Tuning a minibinder against dihydropteroate synthase

A surface that mixes oily and charged side chains poses a chemical problem: a binder must cover the nonpolar atoms while leaving nearby charges either solvated or paired. The mostly helical site considered here, on dihydropteroate synthase from Alphaproteobacteria, is such a surface, with leucine, methionine and alanine lying among arginines and acidic residues. Every structure and outcome described here comes from computational prediction rather than measurement.

Target sequence: MIRARPLVQSGPRPSDALPLAGGPLWFRDVEMLVRGRPPRFIPAQTLDDETAERLSAPRAPVAGLAMDRPHVMGILNATPDSFSDGGDHVQVDVAVAAAERMAGEGVSILDIGGESTRPGAETVAEPEEVTRVLPVIEAVREELQTPISIDTRKSRVARAALAAGADIFNDVSALTFDGQSLDVVRRTGAPVCLMHAQGDPQTMQDAPHYKDVLLDVYDWLERRVLMIEAHGVRRDRMLIDPGIGFGKTLEHNLALLRGLSLFHGLGCPVLVGASRKRFIGTIAGVEDAKARDPGSHAVLAAALGQGVQVVRVHDTGGAMQTLRLWRALNDPNWGGAQGGQT

Starting binder, 91 residues: SEELDALHAEILKNPENKKAVRRLFKFMVRIDPKYRKLFKKVFGVDDVDDYLDNAAEKMSDEILKEFRRFLGEGESLEGFEKFLKKFKKSL

The predicted pose of the binder on its target:
């Protein structure tokens, strides 16, 4: 099968260029990828109509957010690390304060999770996961209208969170962990984030292997999108994520990050989460995960340059500064504090 | 089960959902060498890619429902071959 990766450009768009996903970036050329063959570069105007439309068409809004511009998703962990014993009210107050800070910084999505998504993380029982996230979601929704994504693999957690005021179902298993999660998406119509991962969380980093990681991840995500569509969920309800650091080596992560523009071929908004990950520390010589934020923002800016619509980060203040400067440099419709955004 | 069959029938009332099911079928045959080999064997074709689009357009509502049942039953090679034989017979 043949895949087209846009060669993404910024600045004033030439009349013969295609817009990338209906946003401010554009492309005149694509890299044609075929398994087992060297890539070829061809003019975008030679693409078949279906491929050109999937790459260029505007994306539907997600939770009221226009997908013609990039957004920061801020990580908000509702984990027991923030209290020693039955101090749930202190934990909720801390989470609400963090959410208010992120909203004040201009963060577009608050990603609330009660179970760590990192490789090797302990499994959390479903009742405990609900107990962690539901009070936080309710309290944040009382104070803020900022879109909330629920970071869970479990259908009952997702259902409870959406009923409590969450807007987006963020599933790092792409609805494969819980057989009932797909029906939650179909019944609620909530936007769903679908992430690629290889293997189980406990073992996924032992020996990750791919024949061609970029094409293998793309084909896997395409299958998930098609399967979910075949179950009666529209493609405009889906965001896709290549799953940086989930069953991948350093070299796999770099290949995915270099080729991010390929994923626009699925016709969905692209979500990337690379913040504080081990490959950044290895390359930059930074052992402490919290000290990896400068490197994380460099990766974020590179992802934005490939037209990624949502970036998931820990350091939301630094990410918002990076995003604002990136837009000023790369969006031809940028006009300062107001007036140039529409 | 009867509840799954009713859900499948409801989904297939929408023409866009029928299109999605045909797209998934074509994708699975194109990407998976084992499914591709079974399709080639059952349909007796040399060039799967040229034939597959025309074949998928001929999938009746009954065949679309049977394909969705196969997906729900675990997607085994044996199950896929059984589905393909039923599909070919419907043509």
């Amino acid at each position: 099968m043949i895949r087209a990766r846009p060669l993404v450009q910024s600045g004033p768009r030439p009349s013969d260029a295609l817009p990338l996903a209906g946003g401010p970036l554009w492309f005149r050329d694509v890299e044609m990828l075929v398994r087992g063959r060297p890539p070829r570069f061809i003019p975008a105007q030679t693409l078949d109509d279906e491929t050109a439309e999937r790459l260029s068409a505007p994306r539907a809004p997600v939770a009221g957010l226009a997908m013609d511009r990039p957004h920061v998703m801020g990580i908000l962990n509702a984990t027991p690390d923030s209290f020693s014993d039955g101090g749930d009210h202190v934990q909720v107050d801390v989470a609400v304060a963090a959410a208010e800070r992120m909203a004040g910084e201009g963060v577009s999505i608050l990603d609330i999770g009660g179970e760590s998504t990192r490789p090797g993380a302990e499994t959390v029982a479903e009742p405990e996961e609900v107990t962690r996230v539901l009070p936080v979601i309710e309290a944040v929704r009382e104070e803020l209208q900022t879109p909330i994504s629920i970071d869970t693999r479990k259908s009952r957690v997702a259902r409870a969170a959406l009923a409590a005021g969450a807007d987006i179902f963020n599933d790092v298993s792409a609805l494969t962990f819980d057989g009932q999660s797909l029906d939650v998406v179909r019944r609620t119509g909530a936007p769903v984030c679908l992430m690629h991962a290889q293997g189980d969380p406990q073992t996924m980093q032992d020996a990750p292997h791919y024949k061609d990681v970029l094409l293998d991840v793309y084909d896997w995500l395409e299958r998930r999108v098609l399967m979910i569509e075949a179950h009666g969920v529209r493609r405009d309800r889906m965001l896709i994520d290549p799953g940086i650091g989930f069953g991948k080596t350093l070299e796999h992560n770099l290949a995915l990050l270099r080729g991010l523009s390929l994923f626009h071929g699925l016709g969905c908004p692209v979500l990337v989460g690379a913040s504080r990950k081990r490959f950044i520390g290895t390359i930059a010589g930074v052992e402490d995960a919290k000290a990896r934020d400068p490197g994380s923002h460099a990766v974020l800016a590179a992802a934005l340059g490939q037209g990624v619509q949502v970036v998931r980060v820990h350091d939301t203040g630094g990410a918002m500064q990076t995003l604002r400067l990136w837009r000023a440099l790369n969006d031809p419709n940028w006009g300062g504090a107001q007036g140039g955004q529409t | 089960s009867e509840e799954l069959d009713a859900l499948h029938a409801e989904i297939l009332k929408n023409p866009e959902n029928k299109k999605a099911v045909r797209r998934l079928f074509k994708f699975m045959v194109r990407i998976d060498p084992k499914y591709r080999k079974l399709f080639k064997k059952v349909f007796g074709v040399d060039d799967v890619d040229d034939y597959l689009d025309n074949a998928a357009e001929k999938m009746s509502d009954e065949i679309l429902k049977e394909f969705r049942r196969f997906l729900g039953e675990g997607e085994s090679l044996e199950g896929f071959e059984k589905f393909l034989k039923k599909f070919k017979k419907s043509l």

Most starting contacts come from the binder's second helix. Its A20 and V21 meet target E229 and A230, respectively, while its R23 forms a salt bridge with target E229. Binder L24 rests on target L226 and M227, and binder F27 lies against target M1, D219, E222, R223 and L226. Farther along, binder R30 meets target M1, and binder I31 meets target D219.

Outside this helix, binder I11 touches target H231 and binder L71 touches target M227. Binder R68 hydrogen-bonds to the backbone of target A230, and binder E75 pairs with target R223. Each variant is made from and compared with the baseline, the best design so far. Substitutions always refer to the binder.

With R23→H, L24→V and I31→H together, predicted binding is greatly diminished. The variant cannot be placed reliably on the target, so its new contacts are unknown. Replacing R23 could ease repulsion from target R54 and R235, but it also gives up the arginine that pairs with target E229, while the other substitutions shorten one nonpolar side chain and make another polar. Their effects cannot be separated here.

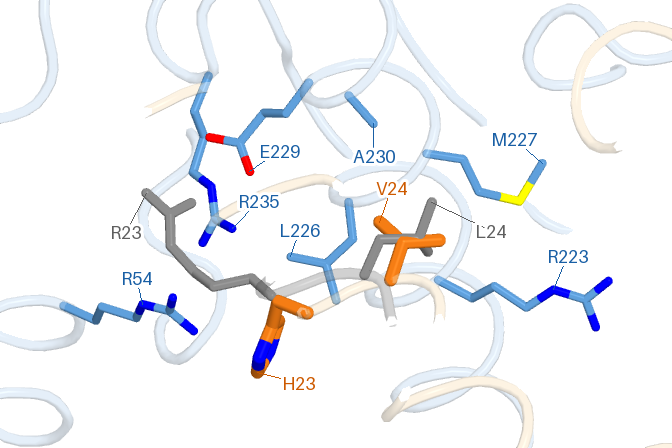
R23→H and L24→V near target R54, L226, M227, E229 and R235, with old side chains gray, new ones orange and target residues blue. Dashes in these pictures mark polar contacts in a single prediction; the discussion ignores those that don't recur across predictions.

Against the baseline, the L24→Y, F27→L and E75→K variant loses heavily on predicted affinity. No dependable binding arrangement emerges. Tyrosine adds bulk where leucine met target L226 and M227, position 27 loses its broad ring, and lysine reverses the charge that complemented target R223. Any of these could contribute.

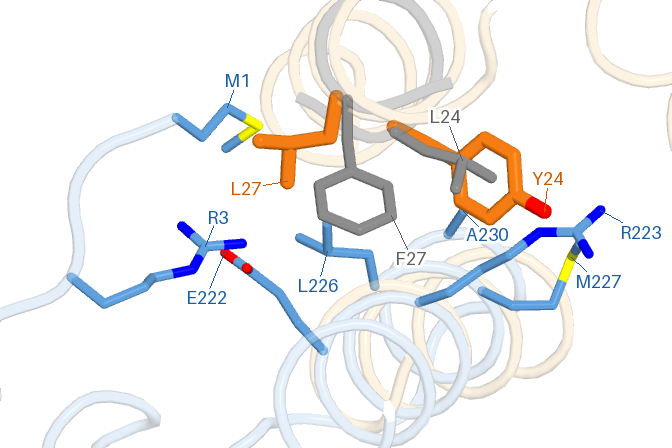
F27→L and L24→Y, overlaid on the baseline pose, near target M1, E222, R223, L226 and M227.

Variant F27→Y is predicted to be affinity-lowering. The ring still lies against target M1, E222, R223 and L226, and the tyrosine makes a hydrogen bond to the backbone of target D219. However, binder I31 loses its contact with that aspartate. The new bond may not repay the lost packing and the cost of stripping water from a hydroxyl, so phenylalanine stays.

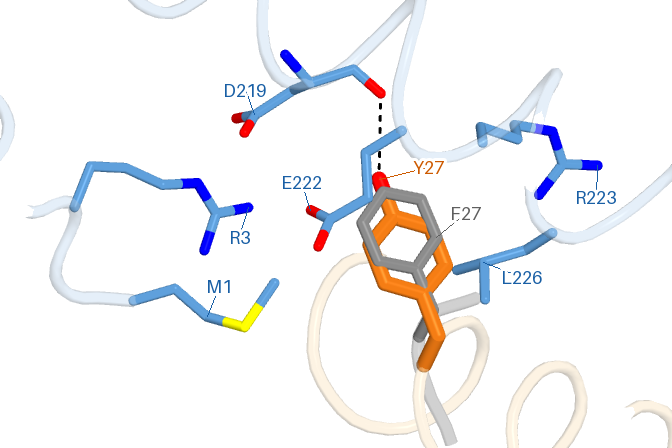
F27→Y among target M1, D219, E222, R223 and L226.

Applied to the baseline, A20→V is roughly neutral for modelled binding. Valine keeps the contact with target E229 and also reaches target A230. Binder I11 gains a contact with target G232, and binder N17 hydrogen-bonds to the backbone of target E229, while binder R23 switches its salt bridge from target E229 to E50. There seems to be room for the larger side chain but little net benefit, and it is not carried forward.

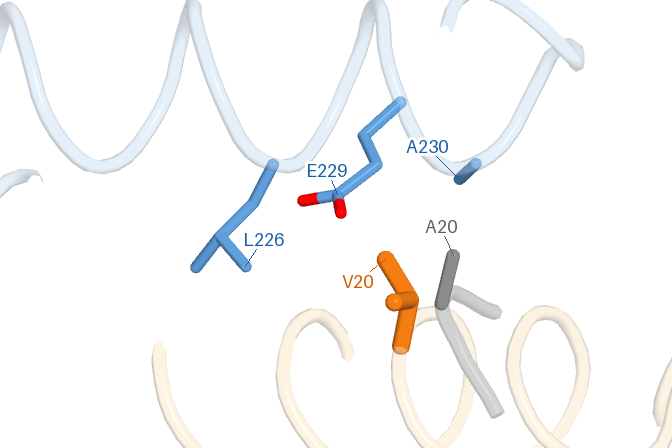
A20→V beside target L226, E229 and A230.

For the L24→V variant, binding is expected to deteriorate sharply. Its position on the target becomes uncertain. Valine is shorter than leucine and branches closer to the backbone, so it may fall short of target L226 and M227, and it generally suits helices less well. This substitution alone is enough for a large loss, though that does not clear the histidines that accompanied it earlier.

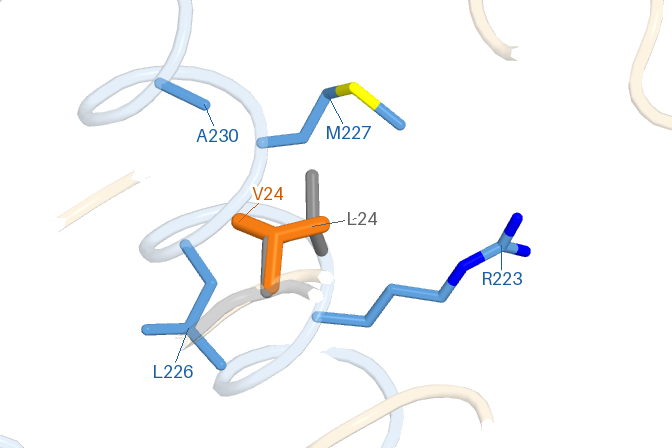
L24→V, overlaid on the baseline pose, near target R223, L226, M227 and A230.

With L24→I, F27→Y and I31→L, computed binding is much diminished. No trustworthy complex is obtained. Swapping leucine and isoleucine preserves size but moves a branch, which could spoil the fit against target L226 and M227 or against target D219. The tyrosine is already unfavorable alone, so the share due to each swap is unclear.

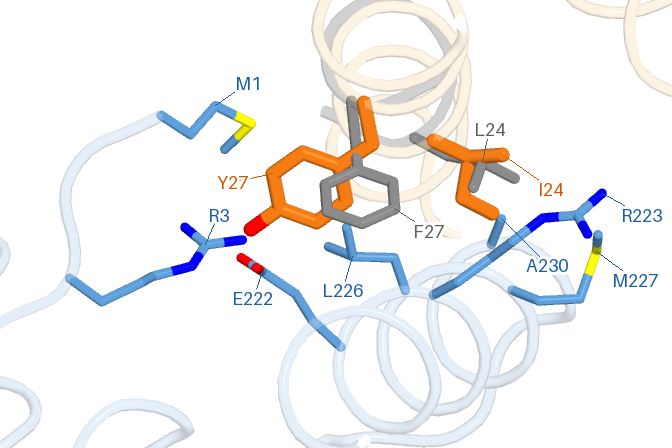
F27→Y and L24→I, overlaid on the baseline pose, near target M1, R223, L226 and M227.

Compared with the baseline, the M28→W variant loses by a wide margin on predicted affinity. Binder M28 only grazes target R223, yet the tryptophan variant has no well-defined placement. Losing so faint a contact hardly explains this. A rigid, bulky ring may instead crowd the interface or disturb the binder's own fold.

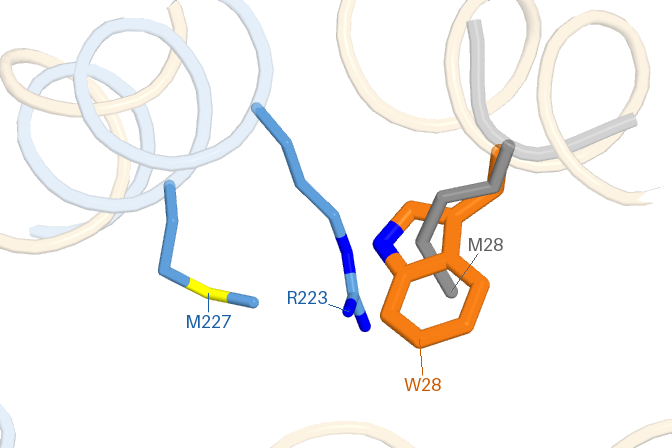
M28→W, overlaid on the baseline pose, beside target R223 and M227.

Variant I11→S is modelled as roughly affinity-preserving. Isoleucine's packing against target H231 gives way to glancing contacts with target R186 and G232. Meanwhile, binder N17 gains hydrogen bonds to the backbone of target E229 and A230, which may compensate. A large nonpolar side chain appears dispensable here, but without a clear gain the baseline keeps I11.

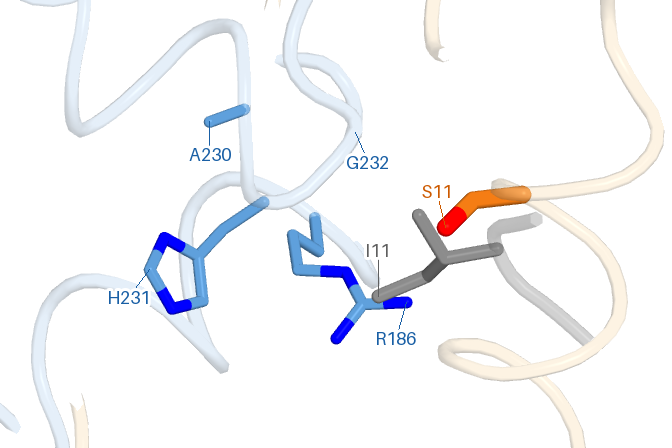
I11→S near target R186, A230, H231 and G232.

Introduced into the baseline, I31→L strongly disfavors predicted binding. Isoleucine sits against target D219, whereas the leucine variant cannot be positioned with confidence. Because the two side chains are isomers, shape is a likelier cause than hydrophobicity, although the original contact does not explain so large a loss. Even a conservative substitution needs testing.

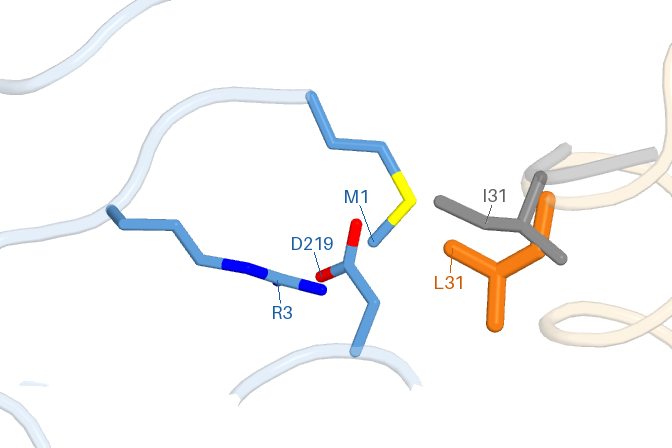
I31→L, overlaid on the baseline pose, near target M1, R3 and D219.

For the R23→V, L24→A and R68→E variant, binding is predicted to deteriorate severely. The resulting complex is too uncertain to read. Valine cannot form the salt bridge with target E229, alanine offers little to cover target L226 and M227, and glutamate's side chain cannot donate a hydrogen bond to the backbone of target A230. All are plausible costs.

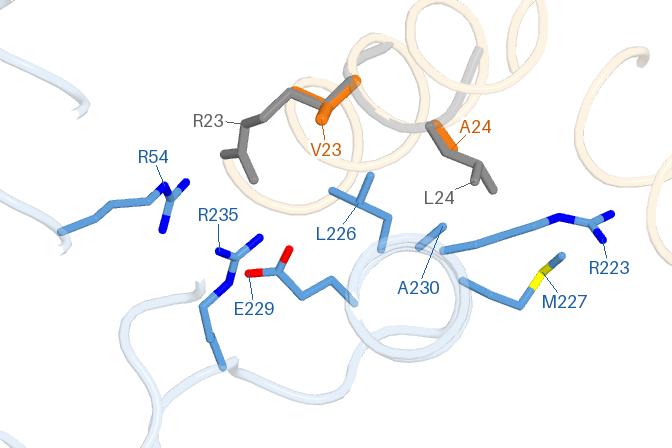
L24→A and R23→V, overlaid on the baseline pose, near target R54, L226, M227, E229 and R235.

With I11→L, F27→G and R30→Q, modelled binding is greatly diminished. The original residues cover target H231, M1 and the stretch around R223, but the variant has no reliable placement. Glycine is a natural suspect, since it removes the whole ring and tends to destabilize helices, though it is not tested alone.

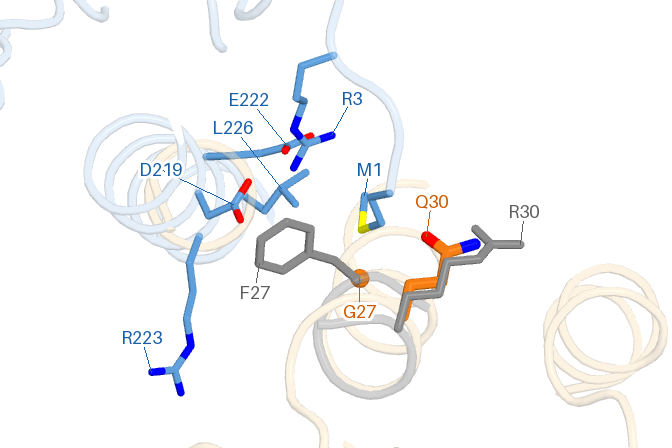
F27→G and R30→Q, overlaid on the baseline pose, near target M1, D219, E222, R223 and L226.

Against the baseline, the L24→Q variant falls far behind on predicted affinity. No convincing binding mode remains. Glutamine has the length that valine lacks, but it would bring a polar amide to target L226 and M227. Together, the two single substitutions suggest that position 24 needs both reach and nonpolar character.

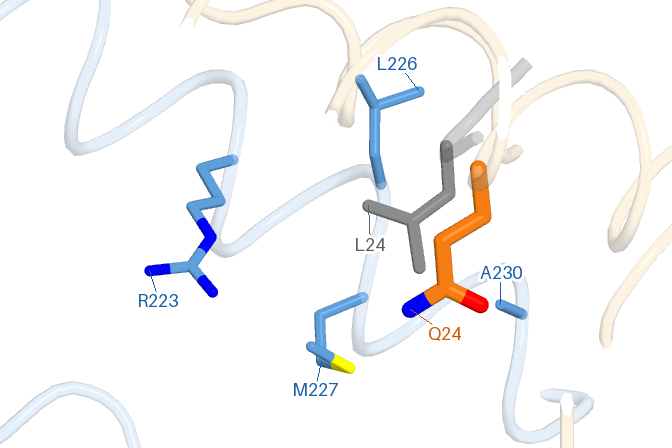
L24→Q, overlaid on the baseline pose, facing target R223, L226, M227 and A230.

The variant combining V21→I, R30→E and E75→N is computed to be strongly affinity-lowering. Its contacts cannot be assigned reliably. Isoleucine adds bulk beside target A230, glutamate reverses the charge next to target M1, and neutral asparagine cannot keep the salt bridge to target R223. That bridge may matter, but no variant isolates it.

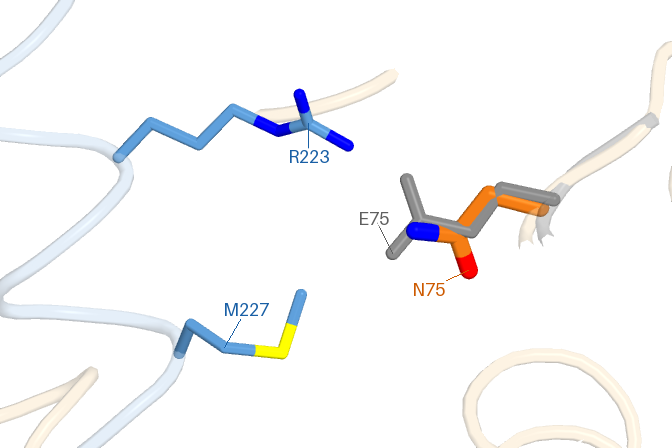
E75→N, overlaid on the baseline pose, near target R223 and M227.

Applied together, L7→M, L24→Y and R30→D heavily disfavor predicted binding. Again the binder's placement is unresolved. Binder L7 only brushes target R186, so the likelier costs are a bulky, partly polar tyrosine against target L226 and M227, and a short, helix-weakening aspartate in place of the arginine that reaches target M1.

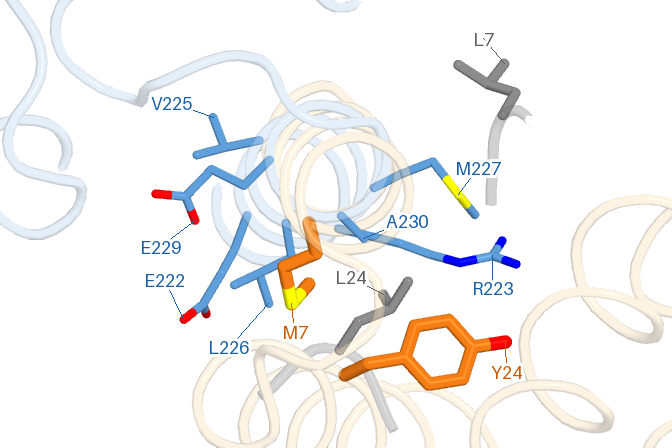
L24→Y and L7→M, overlaid on the baseline pose, with target R223, V225, L226, M227 and A230.

For the V21→A, L24→Y and F27→I variant, binding is expected to deteriorate greatly. There is no dependable complex to inspect. The substitutions shrink the side chain on target A230, enlarge the one on target L226 and M227, and remove the ring beside target R223. Adding bulk at one position apparently does not make up for removing it nearby.

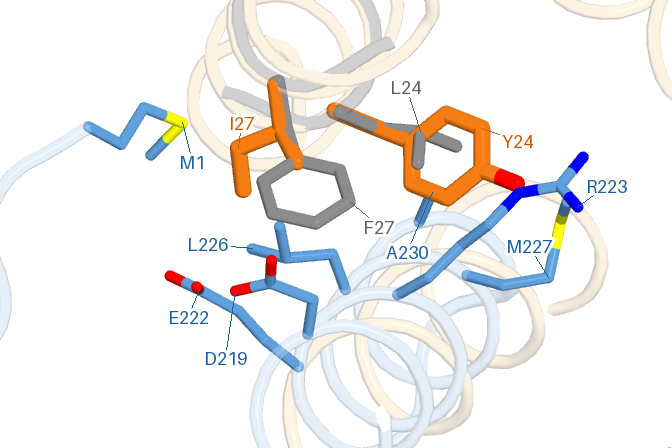
F27→I and L24→Y, overlaid on the baseline pose, near target M1, D219, R223, L226 and M227.

With L4→E, predicted binding is enhanced, and this variant becomes the baseline. Neither leucine nor glutamate at this position in the first helix makes a sustained contact with the target, so direct contacts do not explain the gain. A negative charge near the start of a helix can stabilize it, which is one possible reason.

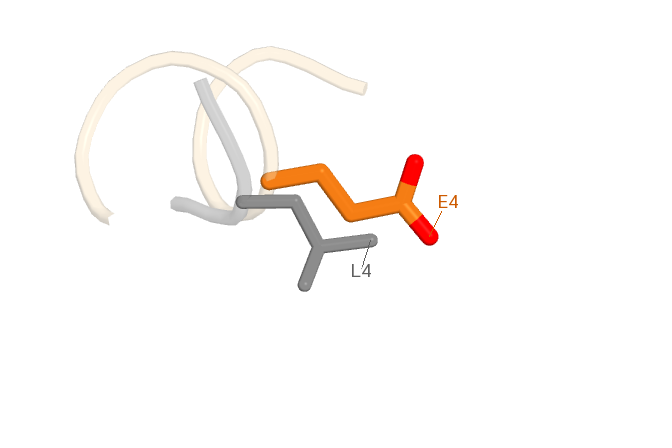
L4→E, with no target residue close enough to be drawn.

Against the new baseline, the P33→K, S60→D and R68→Y variant wins by a wide margin on predicted affinity, and all three substitutions are kept. Binder positions 33, in the third helix, and 60, in a loop, have no lasting target contact before or after. In the fifth helix, Y68 hydrogen-bonds to the backbone of target A230 and lies against target H231, just as R68 does in this baseline. The contacts therefore leave the gain unexplained. A rigid ring might make them at less cost than a flexible arginine, or replacing proline might steady the binder, but no single substitution can be credited.

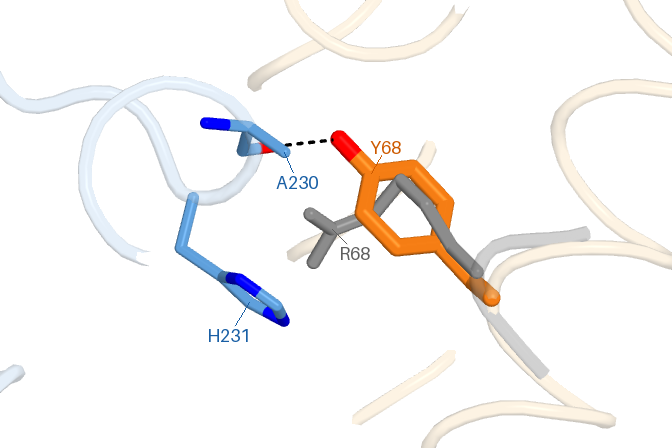
R68→Y beside target A230 and H231.

The best design overall carries L4→E, P33→K, S60→D and R68→Y. It is predicted to bind far better than the starting design, and its interface is modelled with confidence.

Final sequence: SEEEDALHAEILKNPENKKAVRRLFKFMVRIDKKYRKLFKKVFGVDDVDDYLDNAAEKMDDEILKEFYRFLGEGESLEGFEKFLKKFKKSL

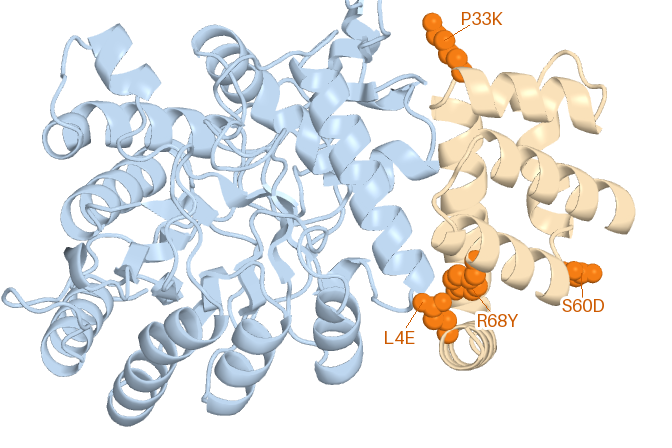
The whole final complex, with the target pale blue, the binder pale orange and the side chains that differ from the start as orange spheres.

For this target, the predictions favor a binder whose second helix presents closely fitted nonpolar side chains: leucine at 24 against target L226, M227 and A230, phenylalanine at 27 against target M1, E222, R223 and L226, and isoleucine at 31 against target D219. They disfavor a shorter or polar residue at 24, an added hydroxyl at 27, shifted branching at 31 and tryptophan at 28. Binder positions 11 and 20 are more forgiving, accepting serine and valine, respectively.

Around this core, the favored design keeps nonpolar V21 and L71, along with salt bridges from binder R23 to target E229 and from binder E75 to target R223, though their individual worth is untested. The predictions also favor glutamate at binder position 4 and, as a set, lysine at 33, aspartate at 60 and tyrosine at 68, all of which leave the side chains of the second helix as they are.